Engineer: The target is a universal stress protein from Comamonadaceae, possibly just one domain of it, and the binder is a 71-residue minibinder. How does the starting design sit?

Target sequence: MFKRILVPIDGSETSKKALGVAVQMASEAGGSIRIIHALDDLSFMSGHDRRGDLISVAQENAKTLLAEAAASARAKGIDADWKFIEKLGVRLGETVASEASEWNADLIVVGTHGRKGLERVLLGSGAEQVIRAAATPVLIVRGGG

Starting design: MKIKVKVFIELEDGEILEFNFKVKDIKGDKEFRLKYTPEKGFFSRFLRMAENLINGKIDLEEFEKFVKKYQ

Structure prediction before any mutation:
Amino acid sequence: MFKRILVPIDGSETSKKALGVAVQMASEAGGSIRIIHALDDLSFMSGHDRRGDLISVAQENAKTLLAEAAASARAKGIDADWKFIEKLGVRLGETVASEASEWNADLIVVGTHGRKGLERVLLGSGAEQVIRAAATPVLIVRGGG
Amino acid sequence: MKIKVKVFIELEDGEILEFNFKVKDIKGDKEFRLKYTPEKGFFSRFLRMAENLINGKIDLEEFEKFVKKYQ
């Protein structure tokens, strides 16, 4: 039974829907959720951020996003925690797959649309990377249509 | 040898869930479509069937019979 659910989020509406689906599944199965965020543009920021100010703001925003998402899940009775991941030069799919293995996730729930809502681009890069990289079953939450 | 299985689940509001997993079989990749039923425990039952297929406790024919109930 799928009881350890890993949910990557990025603050998009699709990632919020993915978390909502994960919460419903965890509620039915008596499972737990780990919510993660991988900052995928850190290397770009490092090249432009001479004082570290942009990196510090991005890190704080990510931790706030994660803490709020975990609090939302906990408010619905779910055993949830969060983890912020900073790995330079690592593709998002590989980062998610590594965390699923390390945490012994038995399900990954991920959205198909990112911040810009470009359906085809995000499905082909983010979600597909996760499917290829992970041994863990993957549930993709698609937008209406 | 493992095959890829995709299951598309249409929710009541028109949103689509796509469940991807791999099973040991000699047939080619499989795709299934079903509609969510708003009965208690739908996801728990679906995930149990998927787990049984992954672990070899049921075969693809049995899994397909389950899916047909929701088409």
């Amino acid at each position: 039974m799928f009881k350890r659910i890993l949910v990557p989020i990025d603050g998009s509406e699709t990632s919020k829907k993915a978390l909502g689906v994960a919460v419903q599944m965890a509620s039915e199965a008596g499972g737990s959720i780990r919510i993660i965020h991988a900052l995928d543009d850190l290397s770009f920021m490092s090249g432009h951020d001479r004082r570290g100010d942009l990196i510090s703001v991005a890190q704080e925003n990510a931790k706030t996003l994660l803490a709020e998402a975990a609090a939302s899940a906990r408010a619905k009775g779910i055993d949830a925690d969060w983890k912020f991941i900073e790995k330079l030069g690592v593709r998002l799919g590989e980062t998610v797959a590594s965390e699923a293995s390390e945490w012994n996730a038995d399900l990954i729930v991920v959205g198909t649309h990112g911040r810009k809502g470009l359906e085809r681009v995000l499905l082909g890069s983010g979600a597909e990377q996760v499917i290829r990289a992970a041994a863990t079953p993957v549930l993709i939450v698609r937008g209406g249509g | 040898m493992k095959i890829k299985v995709k299951v598309f689940i249409e929710l009541e509001d028109g949103e689509i869930l796509e469940f991807n997993f791999k099973v040991k079989d000699i047939k080619g990749d499989k795709e299934f479509r079903l509609k969510y039923t708003p009965e208690k425990g739908f996801f728990s039952r679906f995930l149990r069937m998927a787990e049984n297929l992954i672990n070899g406790k049921i075969d693809l024919e049995e899994f397909e019979k389950f899916v047909k109930k929701y088409q």

Analyst: Every structure and binding outcome here is computed rather than measured. The binder's second strand pairs with the target strand running from V138 to R142, through backbone hydrogen bonds from binder I16, E18 and N20. Binder L17 and F19 meet a hydrophobic patch that includes target F2, V21, L107, L139 and V141, while binder E15 and E18 form salt bridges with target K17 and R142. The binder's first helix lies against target Q24, M25 and E28 and reaches the target's N-terminal M1 and F2.

Engineer: What does the binder mutation N20→Y do, on the second strand?

Analyst: Predicted affinity falls. The tyrosine keeps the backbone hydrogen bond to target V138 and adds contact with target I131 and I140. However, binder I16 loses its backbone bond to target R142, and binder E51 leaves target F2. The ring may be accommodated at the expense of the fit elsewhere.

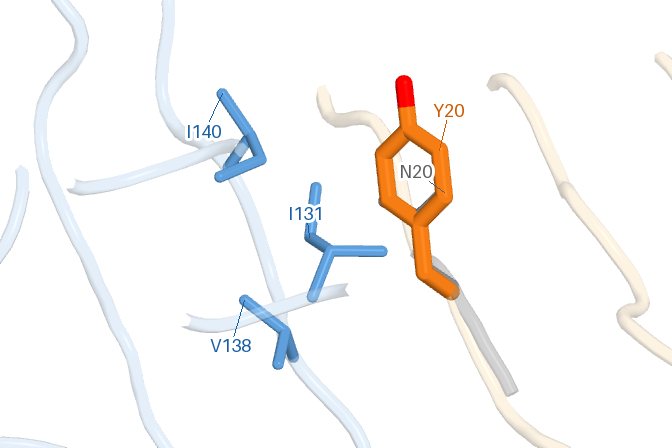
N20→Y beside target I131, V138 and I140, with the old side chain gray, the new one orange and target residues blue. Only one of the repeated predictions is pictured each time, with dashes for its possible hydrogen bonds; the description keeps to bonds found in a majority of the models.

Engineer: And F42→H, in the first helix?

Analyst: Predicted affinity is about the same. The phenylalanine only grazes target E28, and the histidine has no consistent partner. Contacts elsewhere are both gained and lost, so the starting design remains the incumbent.

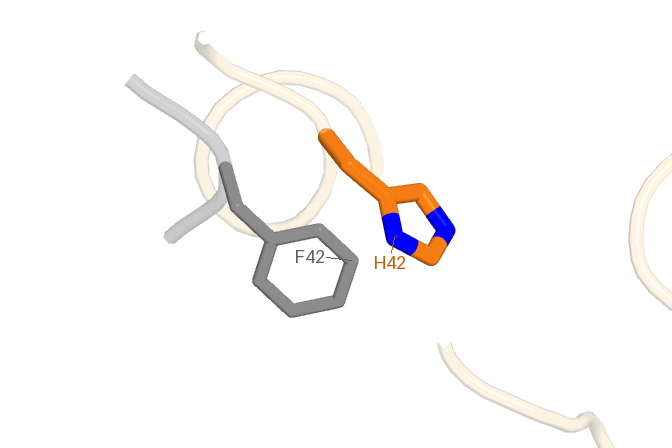
F42→H, with no target residue near enough to draw.

Engineer: What about E18→F, back on the second strand?

Analyst: It is expected to reduce affinity. The backbone bond to target I140 survives, and the ring lies against I140 and R142, but the salt bridge to R142 is gone. Either the missing charge or the added bulk could be responsible; this variant cannot separate them.

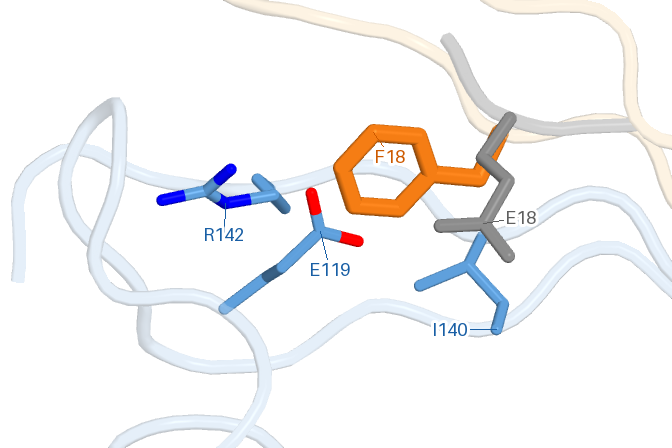
E18→F with target E119, I140 and R142.

Engineer: How does E51→V fare, further along the helix?

Analyst: Predicted affinity drops. Glutamate hydrogen-bonds to the backbone of target M1 and rests against M1 and F2, whereas valine keeps none of this. Losing hold of the target's N-terminus is a plausible cause, despite new bonds from binder K22 to the target backbone.

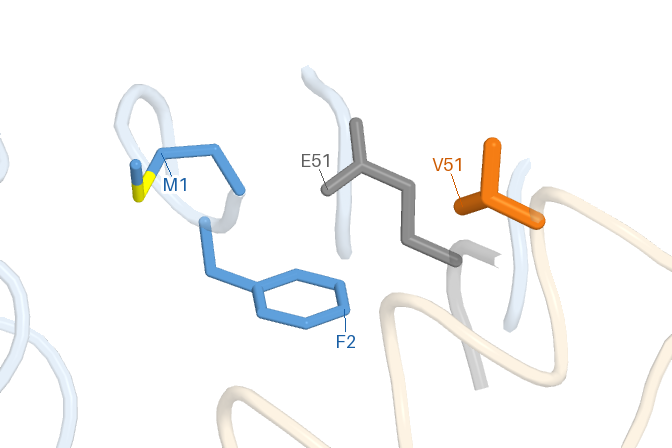
E51→V near target M1 and F2.

Engineer: What happens with N20→D?

Analyst: This mutation is expected to reduce affinity. The backbone bond to target V138 is unchanged, so the contacts don't explain it. One possibility is that a charge is unwelcome near the hydrophobic target residues I131 and I140.

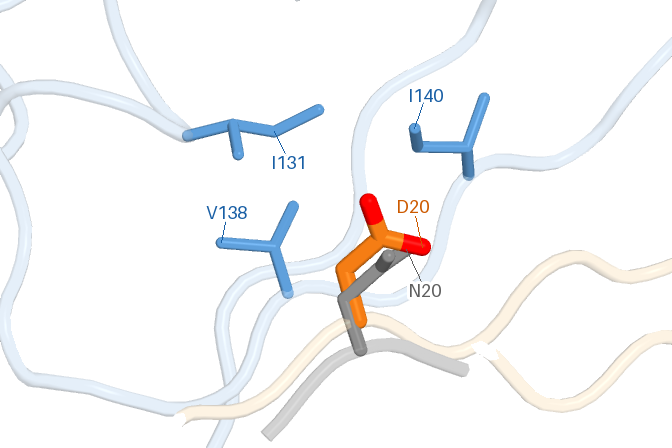
N20→D with target I131, V138 and I140.

Engineer: And F8→E, on the first strand?

Analyst: Predicted affinity falls. Phenylalanine only brushes target R142, while glutamate forms a salt bridge with it. That gain evidently isn't enough. Glutamate favors strands less than phenylalanine does, and the ring may support the binder's own fold, though the contacts cannot confirm this.

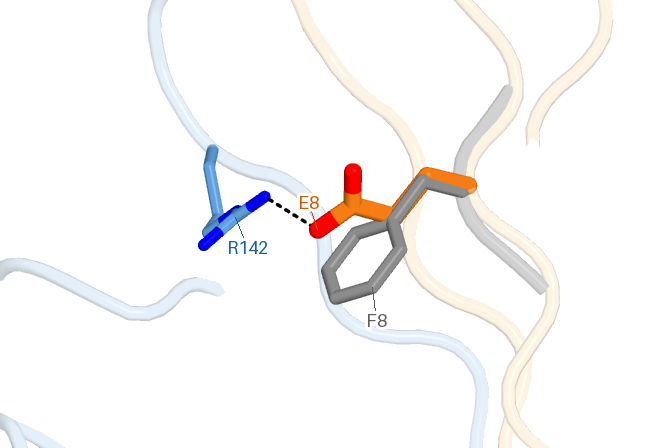
F8→E beside target R142.

Engineer: What does F42→M give?

Analyst: There is little change in predicted affinity. Methionine makes no lasting contact in place of the ring's slight touch on target E28. Binder F43 loses some of its hold on the target helix while binder K22 gains backbone bonds, and these may offset each other.

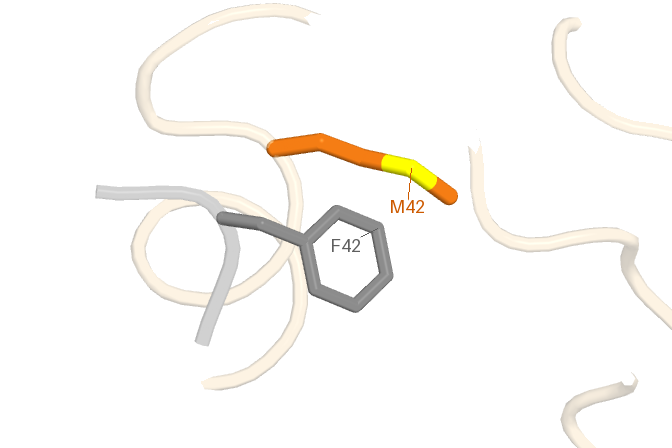
F42→M, with no target residue within drawing range.

Engineer: How about S44→K, in the same helix?

Analyst: Predicted affinity rises. Serine makes a backbone hydrogen bond to target E28; lysine keeps it and also lies against that residue. A long, positively charged side chain plausibly suits this acidic spot, although no salt bridge appears in the model. This variant becomes the incumbent, and K44 is carried forward.

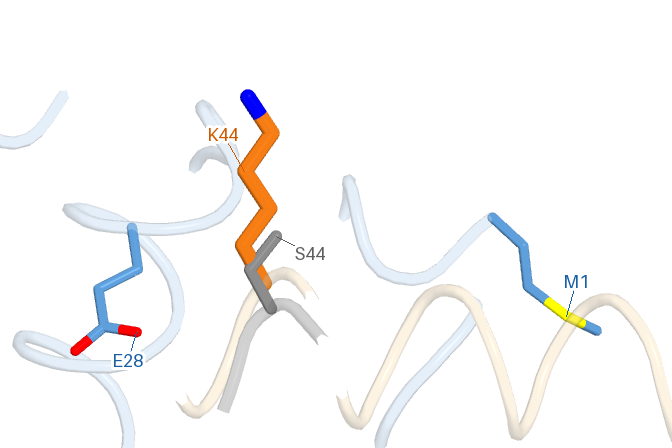
S44→K with target M1 and E28.

Engineer: What about F21→Y, on the second strand?

Analyst: It is expected to reduce affinity relative to the new incumbent. Both rings sit against target P137, so the contacts offer no explanation. The added hydroxyl may be poorly accommodated in nonpolar surroundings.

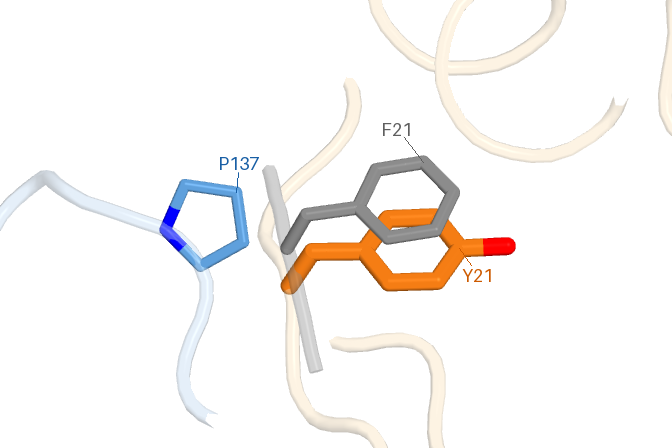
F21→Y next to target P137.

Engineer: And E18→A?

Analyst: Predicted affinity holds about level. Alanine keeps the backbone bond to target I140 but gives up the side-chain contact with it and the salt bridge to target R142. The bridge therefore looks dispensable, which suggests that bulk was the trouble with phenylalanine, though that variant lacked K44. The incumbent keeps E18.

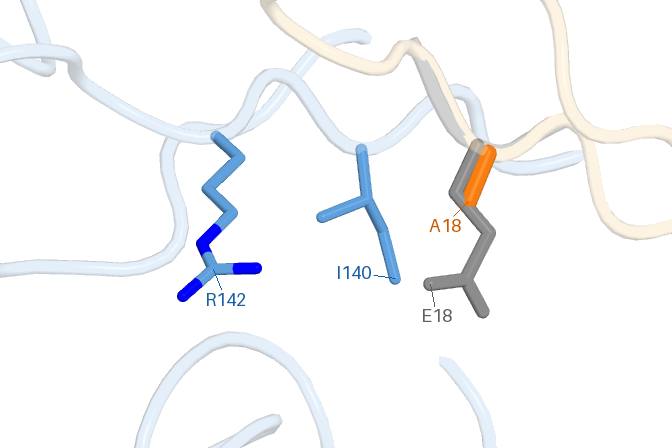
E18→A with target I140 and R142.

Engineer: What does Y36→Q do, in a binder loop?

Analyst: It leaves predicted affinity essentially unchanged. The tyrosine's hydrogen bond to target Q24 disappears, and glutamine finds no regular partner, while binder L17 picks up target L139. The lost bond seems to contribute little.

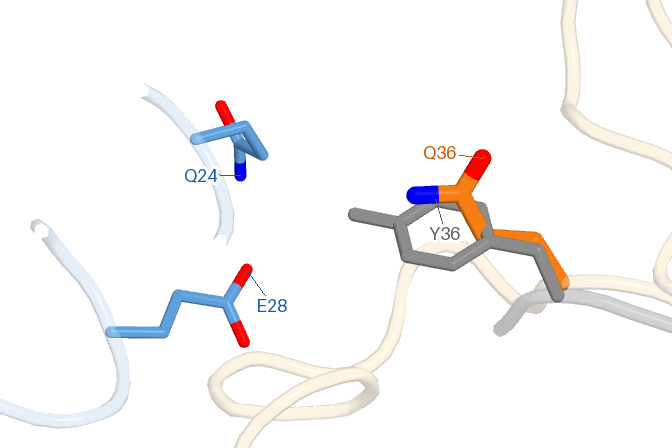
Y36→Q near target Q24 and E28.

Engineer: And Y36→T at the same place?

Analyst: Predicted affinity again stays about the same. Threonine also drops the bond to target Q24, and binder E15 no longer rests against target K17. Both replacements suggest that this loop position is peripheral, and Y36 stays.

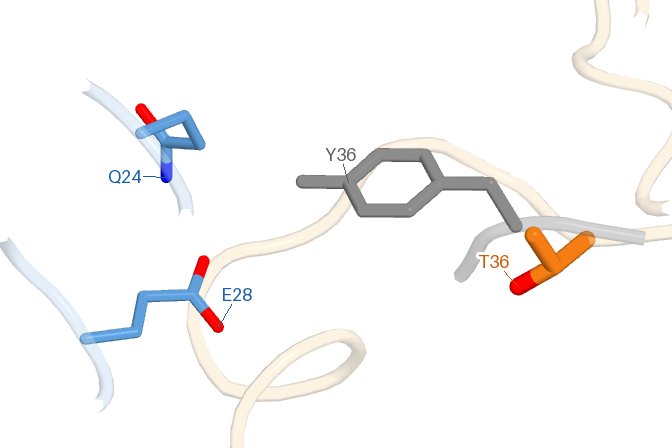
Y36→T near target Q24 and E28.

Engineer: How does F42→H fare with K44 present?

Analyst: This time predicted affinity falls. In the incumbent, F42 makes a backbone hydrogen bond to target E28, which is lost with histidine. Binder L17 also leaves target V21, and binder F43 leaves target Q24. Position 42 may matter more once it engages E28, so a mutation tolerated in one background can be costly in another.

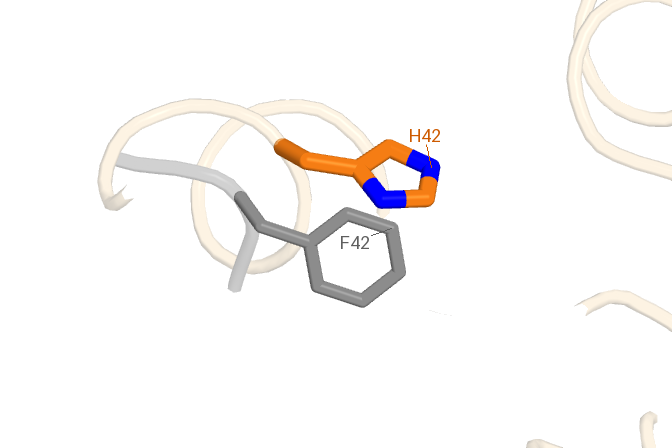
F42→H, with the old binder laid onto the new pose and no target residue close enough to draw.

Engineer: What about F19→Y, in the middle of the second strand?

Analyst: Predicted affinity falls sharply. Phenylalanine touches target F2, L107, P137 and L139. Tyrosine keeps all but F2, while binder L17 loses target V21 and binder F42 loses its bond to target E28. Burying a hydroxyl without a partner is costly, and here it probably disturbs the seating of the binder as well.

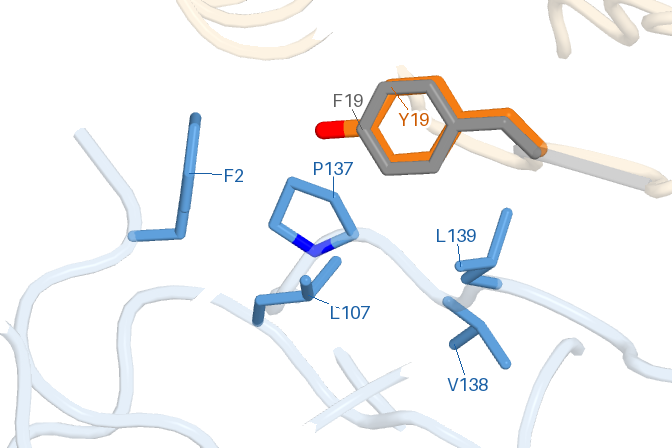
F19→Y among target F2, L107, P137, V138 and L139.

Engineer: And F19→M?

Analyst: That is expected to enhance affinity. Methionine touches target F2 and L139 but gives up L107 and P137, so broader contact is not the reason. A flexible, nonpolar chain may fit this patch more comfortably than a rigid ring. The incumbent now carries F19→M/S44→K.

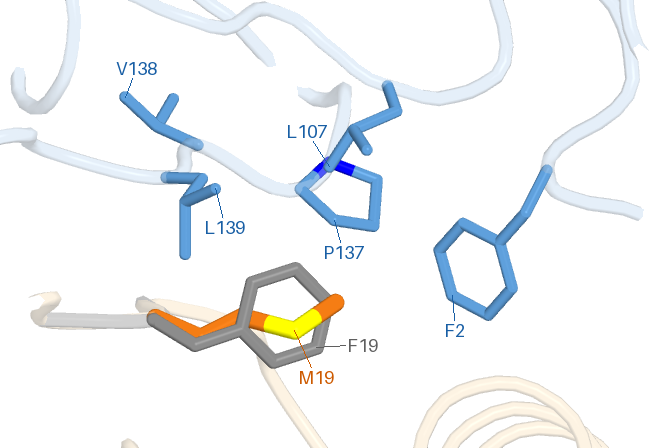
F19→M among target F2, L107, P137, V138 and L139.

Engineer: What does A50→V do, in the first helix?

Analyst: Predicted affinity hardly moves. Valine rests against target F2 just as alanine does, while binder M19 trades F2 for target L107. There seems to be room for a slightly larger nonpolar group, but no benefit, and A50 is kept.

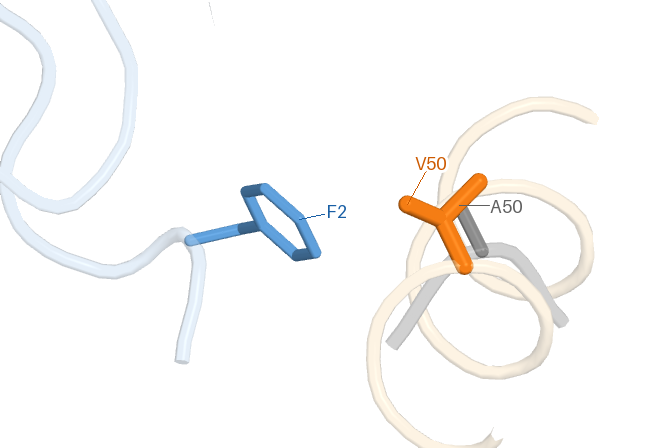
A50→V against target F2.

Engineer: And its neighbor, E51→S?

Analyst: Predicted affinity is about unchanged. Serine loses the hydrogen bond to the backbone of target M1 but still touches M1 and F2. Valine, in the starting background, lost those contacts too, so staying against the N-terminus may matter more than the bond or the charge. E51 remains in the incumbent.

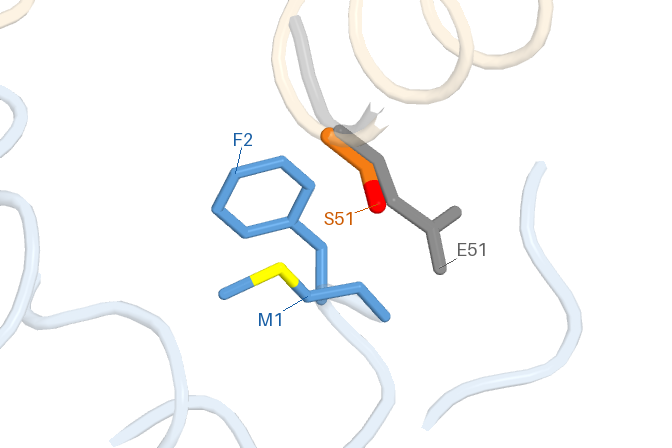
E51→S with target M1 and F2.

Engineer: What happens with A50→E?

Analyst: It is expected to reduce affinity greatly. The contact with target F2 vanishes and the pose shifts. Binder M19 also loses F2, binder E51 loses its bond to target M1, and binder I16 loses its backbone bond to target R142. A carboxylate probably cannot settle against the aromatic ring that alanine and valine both accept.

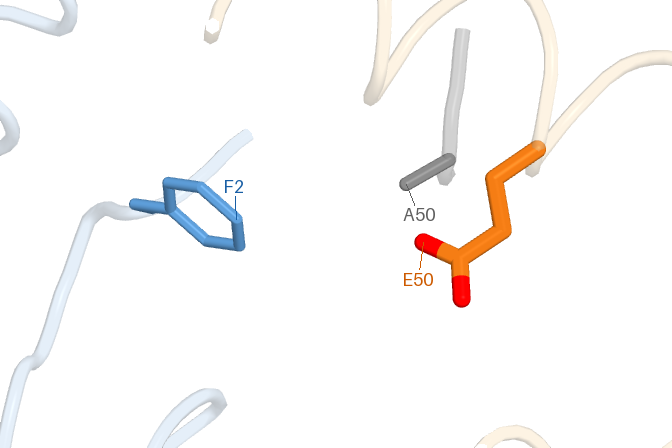
A50→E near target F2.

Engineer: How about L17→F, on the second strand?

Analyst: Predicted affinity drops steeply. The ring touches target V21 and V141, as leucine does, but binder F42 and F43 lose their backbone bonds to target E28, and F43 leaves target Q24. The larger side chain may act as a wedge, pushing the binder's helix off the target's.

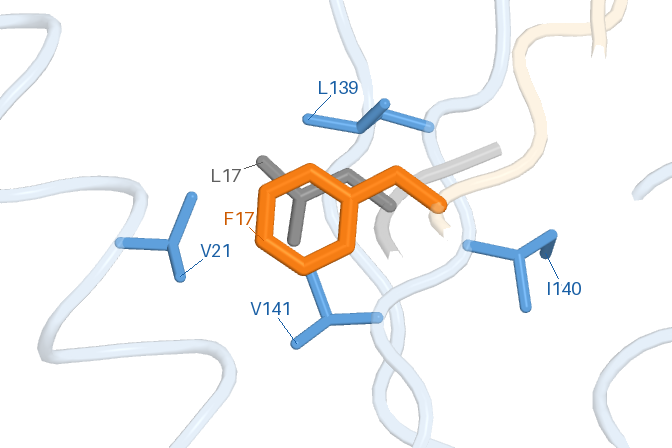
L17→F with target V21, L139, I140 and V141.

Engineer: Which design comes out best overall?

Analyst: The one with F19→M/S44→K. Its predicted affinity exceeds that of the starting design, and its interface is modelled with confidence.

Final design: MKIKVKVFIELEDGEILEMNFKVKDIKGDKEFRLKYTPEKGFFKRFLRMAENLINGKIDLEEFEKFVKKYQ

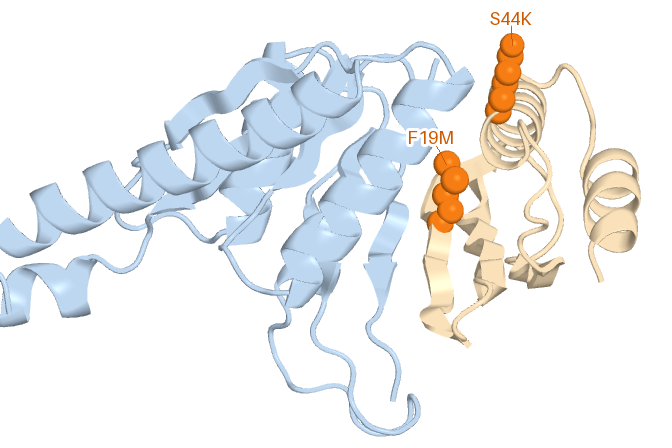
The whole final complex, with the target pale blue, the binder pale orange and the side chains changed by F19→M/S44→K as orange spheres.

Engineer: So what does this target want from a binder?

Analyst: The predictions favor a strand paired with target V138, I140 and R142 through the backbone of binder positions 16, 18 and 20. The side chains meeting the hydrophobic patch do best when nonpolar and moderate in size: leucine at 17 against target V21 and V141, and methionine at 19 against target F2 and L139. Phenylalanine is preferred to tyrosine at 21, and asparagine to tyrosine or aspartate at 20.

On the binder's helix, they favor lysine at 44 beside target E28, with F42 retained alongside it. F43 and L47 cover the target helix, though neither is varied here. Position 50 suits a small nonpolar residue against target F2, and 51 a residue that stays in touch with target M1 and F2, such as glutamate or serine.

The changes to avoid, by these predictions, are above all phenylalanine at 17, tyrosine at 19 and glutamate at 50, followed by a bulky ring at 18, valine at 51 and glutamate at 8. The salt bridge from 18 and the hydrogen bond from 36 each appear optional. A comfortable hydrophobic fit that keeps both strand and helix seated seems to count for more than added contacts.